A nanobody against a plasmid stabilization protein

The target is a plasmid stabilization protein from unclassified Acidobacteriota, or possibly one domain of it: MNVSEPASLELTEAVRWYEERRPGWGSRLFDSVTDALTLIEAYSEIGSVRQGPFSARQFRVRGFPYVIVYRVRSDDIYVVAVAHTSRRPGYWSHRD

The starting nanobody, numbered sequentially along the chain like the target: EVQLVESGGGLVQAGGSLRLSCVASGITISKHMLAWYRQPPGNERDWVATIFLTGTDYADSVKGRFTVSRDNAKNTLYLQMNSLEPEDTATYYCWDYKTRIWGQGTLVTVSS

Backbone model:
Amino acid sequence: MNVSEPASLELTEAVRWYEERRPGWGSRLFDSVTDALTLIEAYSEIGSVRQGPFSARQFRVRGFPYVIVYRVRSDDIYVVAVAHTSRRPGYWSHRD
Amino acid sequence: EVQLVESGGGLVQAGGSLRLSCVASGITISKHMLAWYRQPPGNERDWVATIFLTGTDYADSVKGRFTVSRDNAKNTLYLQMNSLEPEDTATYYCWDYKTRIWGQGTLVTVSS
Repeated sequence: MNVSEPASLELTEAVRWYEERRPGWGSRLFDSVTDALTLIEAYSEIGSVRQGPFSARQFRVRGFPYVIVYRVRSDDIYVVAVAHTSRRPGYWSHRD
Repeated sequence: EVQLVESGGGLVQAGGSLRLSCVASGITISKHMLAWYRQPPGNERDWVATIFLTGTDYADSVKGRFTVSRDNAKNTLYLQMNSLEPEDTATYYCWDYKTRIWGQGTLVTVSS
């Protein structure tokens, strides 16, 4: 599994944002995201398929308004984004 | 027991460089989101930098001068501080977002 730099940055910003607002909530978000990544690694087709030019799967982060956007490649799983659900759909489509 | 132990602080002249270390025990740092914070004398603790996997992020005031990195084999987080300014004078702490544990801090003093 390979997590892109933009996805890592989105996660670090989100965790810090939640922790600053309510102590312990950054840790909860981090745990929920890492749980999602573990499931995706074990069951790569668990996420919903998006059709069209974006060619990616999405998997919801439990308890938080985030989705993991990822692609299943021939040799690995590539995490494209840790996307807040309020962001424009497909804003990550140019990431590779 | 989880512990974070900072070291490498000291007195340095403006324009100089220091490298801080944070040795972790009780956790595997490659699986954690870690950060550096600093507390200037008489002020609140400020965020400096965060690292998780390949992602690094920096406060605007240190971007381009400070670099966060880690050595997974030594279970150690680093902060390379270049072009130090008197305003960088602070006690520097490492922080783990997962366990919510602070280190004890290491003092950096930058003289003009």

Every structure and binding outcome here comes from prediction, and none has been measured.

Q: The first step swaps the binder's tyrosine 97 to arginine. This CDR3 residue rests against the target's Val15, Arg16 and Glu19. Is the variant predicted to retain less affinity than the parent sequence?

A: Yes, far less, so Tyr97 stays. No reliable bound arrangement emerges. Arginine could pair with Glu19, but it probably covers Val15 poorly and brings positive charge close to Arg16.

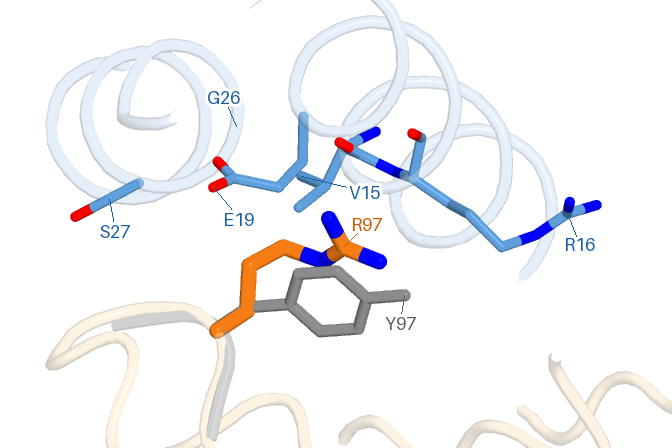
Tyrosine 97 to arginine, overlaid on the parent's pose near the target's Val15, Arg16 and Glu19, with the old side chain gray, the new one orange and target residues blue. Each close-up shows one of several predicted models, with close polar atoms joined by dashes; some don't hold up in repeat predictions, and the text doesn't count them.

Q: Now two CDR2 swaps together: threonine 50 to leucine and aspartate 57 to serine. Thr50 touches the target's Thr12, while Asp57 touches its Leu9 and lies near its like-charged Glu13. Does predicted binding improve?

A: No, it is much worse, and neither swap is kept. Both new residues touch the target's Thr12 and Arg16, and Ser57 hydrogen bonds to Glu13 and Arg16. Meanwhile CDR3 rearranges, with Lys98 losing the target's Ser27 and Phe30. That disturbance may outweigh the gains, but neither swap can be singled out.

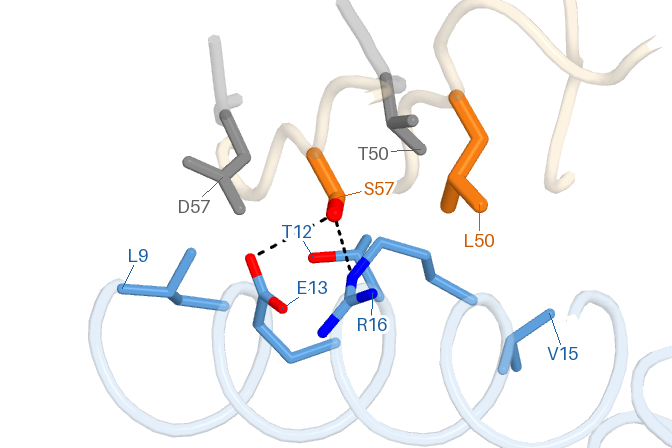
Threonine 50 to leucine and aspartate 57 to serine, with the target's Leu9, Thr12, Glu13 and Arg16.

Q: Suppose you could order tyrosine 97 to lysine, replacing the ring that meets the target's Val15, Arg16 and Glu19. Should you expect better or worse binding than the parent sequence?

A: Far worse, in the prediction, and the parent stands. The model cannot place this variant with confidence. Like arginine, lysine likely offers a flexible, charged chain where a broad ring fits.

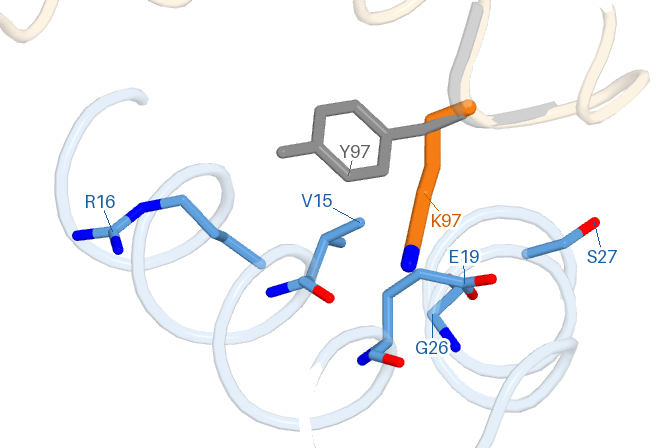
Tyrosine 97 to lysine, overlaid on the parent's pose near the target's Val15, Arg16 and Glu19.

Q: Take aspartate 57 to glycine alone, removing the side chain beside the target's Leu9 and Glu13. Is computed affinity lower?

A: No, it is higher, and Gly57 enters the parent sequence. Glycine only grazes the target's Ser8 and Leu9, but the binder's Trp47, Phe52 and Thr54 pick up the target's Thr12, Leu37 and Asn2, respectively. The likely benefit is relief from repulsion with Glu13. Serine removed that charge too, but its effect was mixed with that of Leu50.

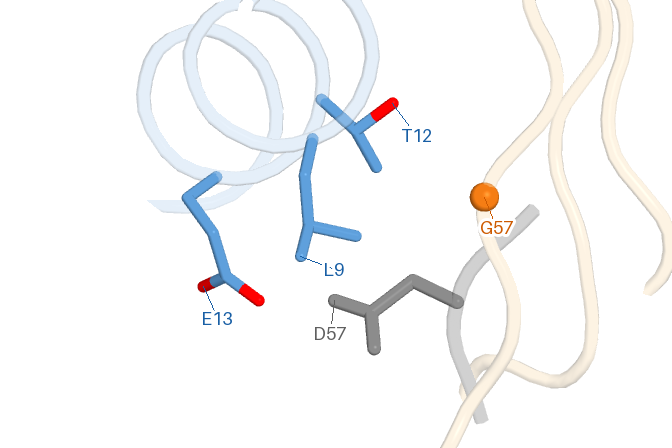
Aspartate 57 to glycine, with the target's Leu9, Thr12 and Glu13.

Q: In CDR2, Phe52 lies against the target's Leu11, Phe30 and Leu37. Does phenylalanine 52 to arginine strengthen modelled binding?

A: No, it weakens it greatly, and Phe52 stays. No dependable complex is found. All three neighbours are hydrophobic, so a charge here would probably lose its water without gaining a partner.

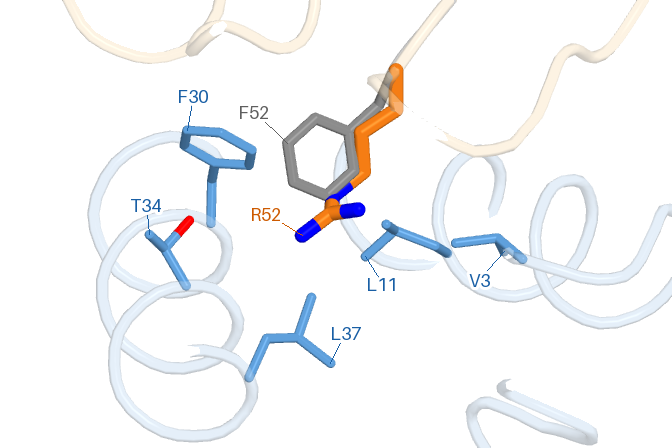
Phenylalanine 52 to arginine, overlaid on the parent's pose near the target's Leu11, Phe30 and Leu37.

Q: Consider threonine 50 to asparagine with tyrosine 97 to asparagine. Thr50 meets the target's Thr12; Tyr97 now touches its Val15 and makes a backbone hydrogen bond to its Ser27. Better or worse?

A: Predicted binding drops sharply, and both swaps are discarded. The variant has no convincing placement. A small polar amide seems a poor cover for Val15, though the change at 50 may share the blame.

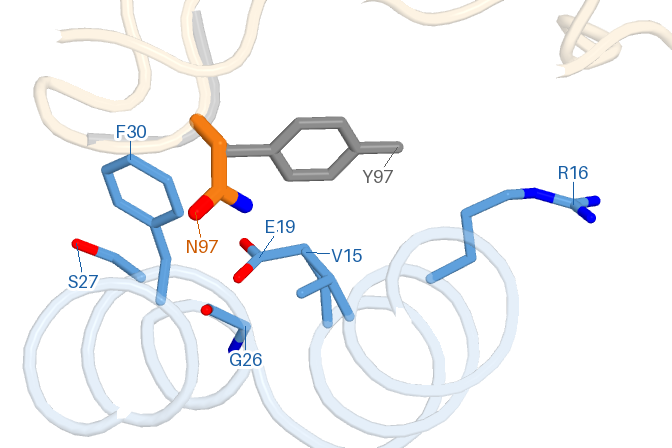
Tyrosine 97 to asparagine, overlaid on the parent's pose near the target's Val15, Ser27 and Phe30.

Q: Gly55, in CDR2, just brushes the target's Val3 and Ser8. Does glycine 55 to tyrosine leave less predicted affinity?

A: Yes, much less, so the parent is unchanged. The ring reaches the target's Glu5, Ser8 and Leu9, but its neighbours pay: the binder's Phe52 loses Leu37, Thr54 loses Asn2, and Thr56 loses a backbone hydrogen bond to Ser8. Tyrosine is probably too bulky for the loop to sit closely.

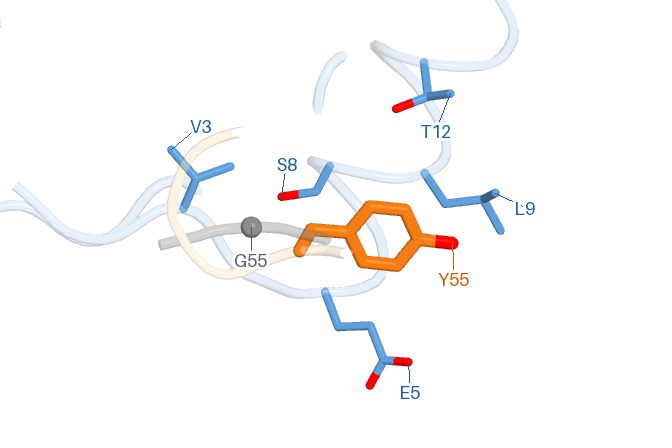
Glycine 55 to tyrosine, with the target's Glu5, Ser8 and Leu9.

Q: What about tyrosine 97 to leucine, a nonpolar replacement for the residue at the target's Val15 and Ser27? Does computed binding go up?

A: No, it falls a long way, and Tyr97 remains. The binder's position becomes uncertain. Hydrophobicity alone seems insufficient here, which suggests that tyrosine's reach, flat shape or hydroxyl matters.

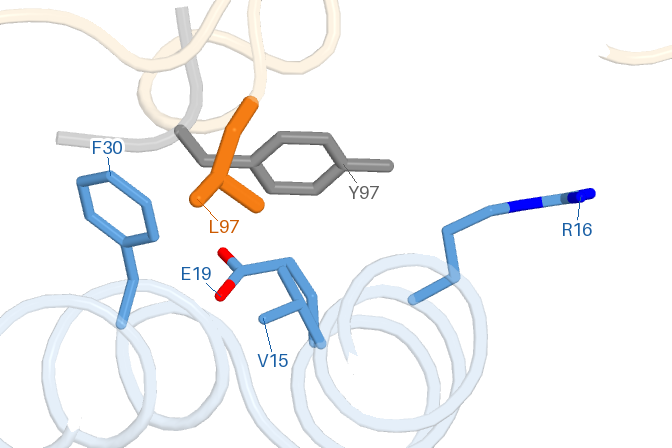
Tyrosine 97 to leucine, with the target's Val15, Arg16, Glu19 and Phe30.

Q: Arg100, in CDR3, forms a salt bridge with the target's Glu19 and lies along its Pro23, Gly24 and Ser27. Would you expect arginine 100 to isoleucine to bind better or worse?

A: Much worse, by the prediction, so Arg100 stays. Isoleucine touches Glu19 and Ser27 but cannot pair charges. The binder shifts, and Thr54 and Thr56 in its CDR2 lose hydrogen bonds to the target's Val3 and Ser8. The salt bridge may help position the whole interface.

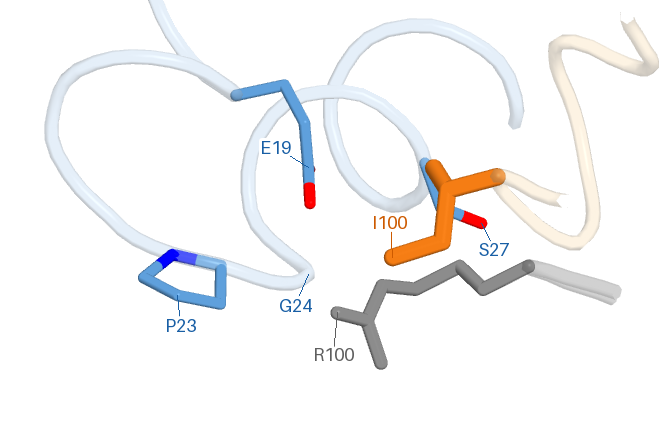
Arginine 100 to isoleucine, with the target's Glu19, Pro23, Gly24 and Ser27.

Q: Next is glycine 55 to alanine, at the spot that skims the target's Val3 and Ser8. Is the variant predicted to retain less affinity?

A: No, it holds more, and Ala55 joins the parent sequence. Its methyl group sits against the target's Ser8 and Leu9. The binder shifts, so that Phe52 trades the target's Leu37 for Ser8 and Tyr97 gains contact with Glu19 and Ser27. Alanine plausibly fills a gap too small for tyrosine, and may stiffen the loop.

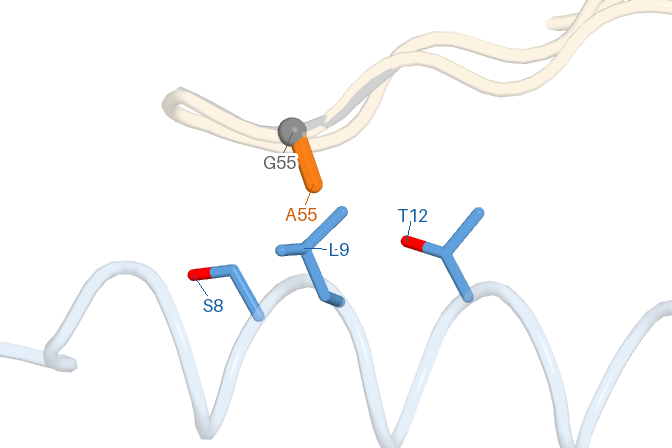
Glycine 55 to alanine, with the old binder overlaid on the new pose near the target's Ser8, Leu9 and Thr12.

Q: His32, in CDR1, has no consistent contact with the target. Does histidine 32 to serine improve modelled binding?

A: No, it stays about the same, and the swap is not kept. Serine makes no lasting contact either, which probably explains the indifference. The binder's Lys98 gains bonds to the target's Asp31 and Thr34 while Tyr97 loses some contact with Ser27, to no net advantage.

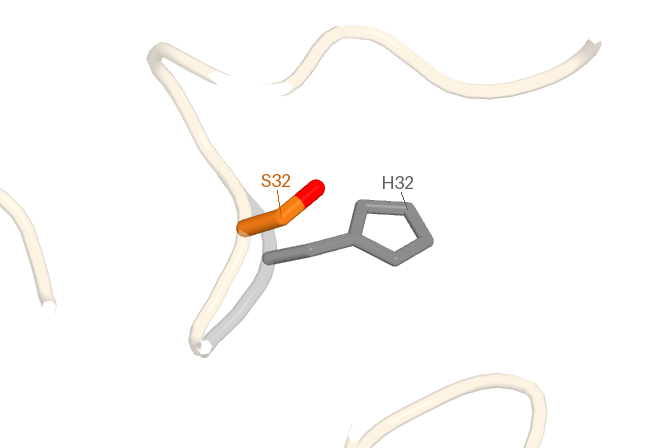
Histidine 32 to serine, with no target residue near enough to draw.

Q: This step pairs alanine 55 to aspartate with tyrosine 97 to isoleucine. Ala55 meets the target's Ser8 and Leu9, and Tyr97 its Val15, Glu19 and Ser27. Which way does predicted binding move?

A: Steeply down, and the parent stands. No trustworthy complex forms in the model. Aspartate puts charge beside Leu9, and isoleucine lacks tyrosine's ring, so either or both could be responsible.

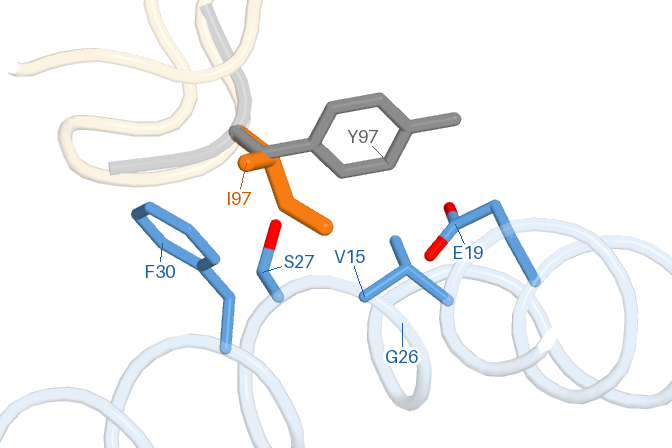
Tyrosine 97 to isoleucine, overlaid on the parent's pose near the target's Val15, Glu19 and Ser27.

Q: Now combine phenylalanine 52 to tyrosine and glycine 57 to isoleucine. Phe52 touches the target's Ser8, Leu11 and Phe30, while Gly57 has no steady partner. Is computed affinity lower than the parent's?

A: No, it is higher, and both swaps carry forward. Tyr52 keeps the same three neighbours, and Ile57 lies across the target's Thr12, Glu13 and Arg16, though the binder's CDR3 loosens at Ser27. Covering that helix without a repelling charge could explain the gain, but the step cannot divide the credit.

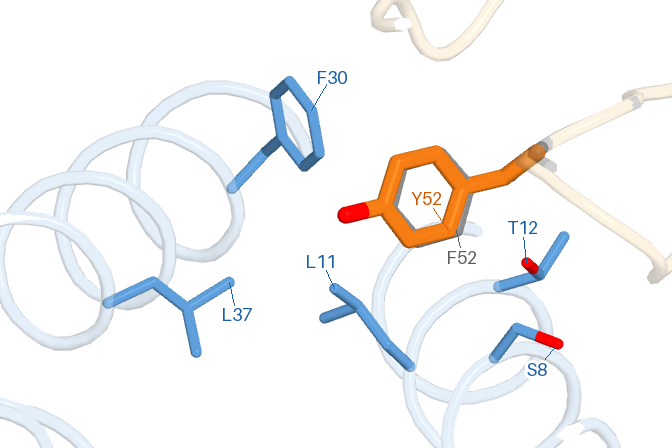
Phenylalanine 52 to tyrosine, with the target's Ser8, Leu11 and Phe30.

Q: Try tyrosine 52 to valine with arginine 100 to phenylalanine. Tyr52 covers the target's Ser8, Leu11 and Phe30, and Arg100 now pairs with its Asp31. Does predicted binding rise?

A: No, it is far weaker, and neither swap survives. The model finds no secure placement. Valine probably underfills the hydrophobic patch and phenylalanine cannot form a salt bridge, but their costs cannot be separated.

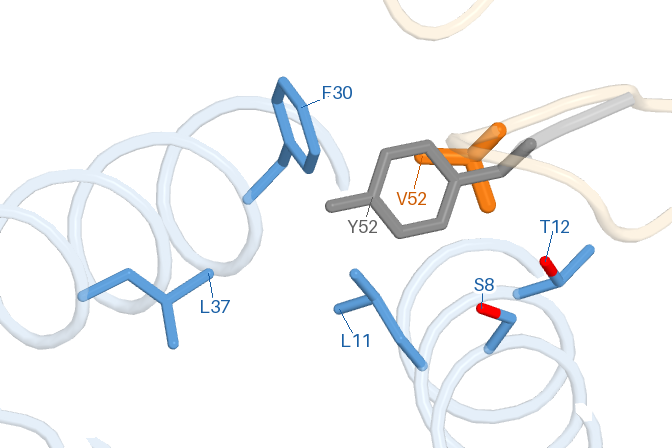
Tyrosine 52 to valine, with the target's Ser8, Leu11 and Phe30.

Q: Thr54, in CDR2, touches the target's Glu5 and hydrogen bonds to its Ser8. If you ordered threonine 54 to glycine, would you expect better or worse binding?

A: Neither; the prediction is about the same, and Thr54 stays. Glycine has only glancing contact with those two residues. The lost hydrogen bond seems to be worth little, perhaps because water can replace it.

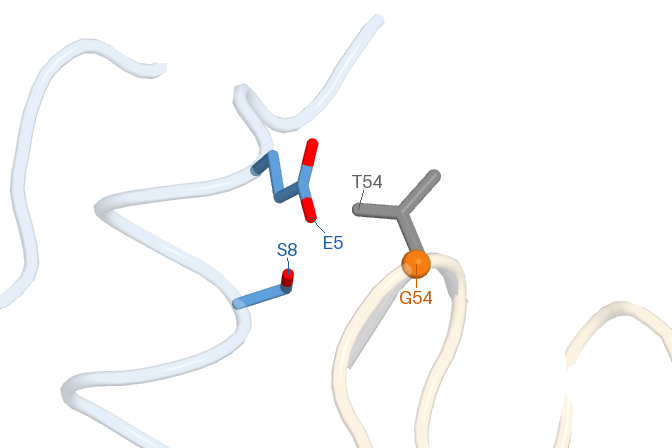
Threonine 54 to glycine, with the target's Glu5 and Ser8.

Q: Tyr97 now rests against the target's Val15, Ser27 and Phe30. In this setting, does tyrosine 97 to lysine retain less predicted affinity?

A: Yes, far less, and tyrosine is kept. The binder again has no well-defined position. The improvements in CDR2 apparently cannot compensate for replacing the ring with a charge beside Val15 and Phe30.

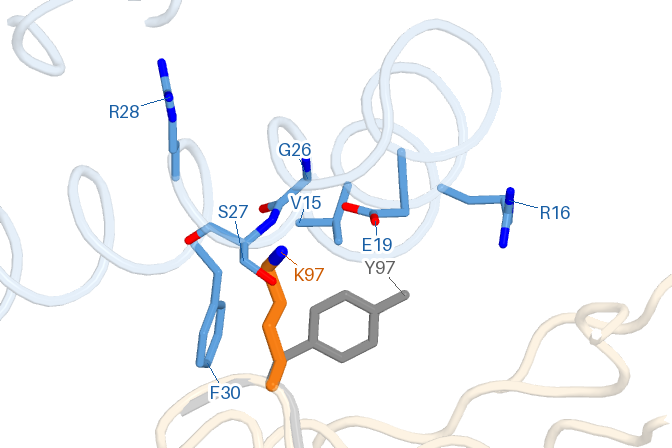
Tyrosine 97 to lysine, overlaid on the parent's pose near the target's Val15, Ser27 and Phe30.

Q: Does alanine 55 to serine, which adds a hydroxyl beside the target's Ser8 and Leu9, improve modelled binding?

A: No, it is about level, and Ala55 stays. Serine keeps both contacts and hydrogen bonds to Ser8 and the backbone of Leu9. Those bonds may only repay the cost of taking the hydroxyl out of water.

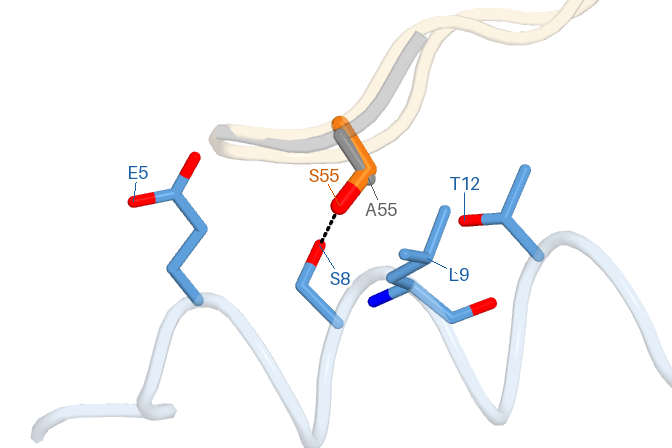
Alanine 55 to serine, with the target's Glu5, Ser8, Leu9 and Thr12.

The best design overall carries phenylalanine 52 to tyrosine, glycine 55 to alanine and aspartate 57 to isoleucine, reached by way of glycine. It has a confidently modelled interface and is predicted to bind far better than the start.

Its sequence is: EVQLVESGGGLVQAGGSLRLSCVASGITISKHMLAWYRQPPGNERDWVATIYLTATIYADSVKGRFTVSRDNAKNTLYLQMNSLEPEDTATYYCWDYKTRIWGQGTLVTVSS

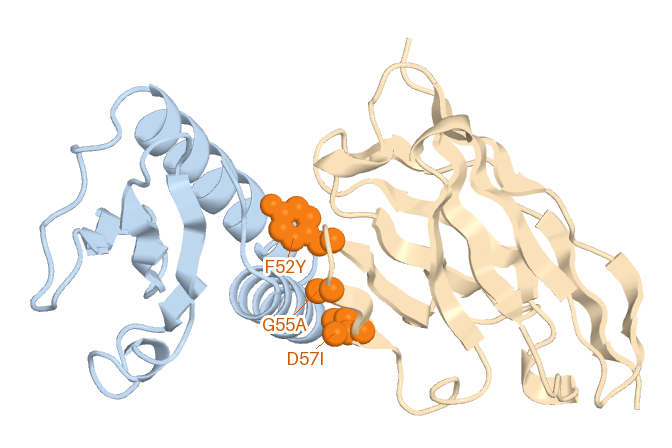
The whole final complex, with the target pale blue, the binder pale orange and the side chains changed from the start as orange spheres.

So what does this target want? The predictions favor two aromatic anchors on its helices: phenylalanine or tyrosine at binder position 52, against the target's Leu11 and Phe30, and tyrosine at 97, against its Val15, Ser27 and Phe30. They favor arginine at 100, within reach of the target's Glu19 or Asp31. Position 55 suits a small residue, alanine or serine, beside the target's Ser8 and Leu9, and 57 suits an uncharged one, with isoleucine spanning the target's Thr12, Glu13 and Arg16 in the best design.

The binder's Met33, Trp47 and Leu53 also contact the target but are untested, and Thr50 is changed only in pairs that fare badly. Positions 32 and 54 tolerate the smaller residues tried. The predictions argue against positive charge at either aromatic anchor, a smaller aliphatic residue at 97, a bulky ring at 55, an acid at 57 and the loss of the charge at 100.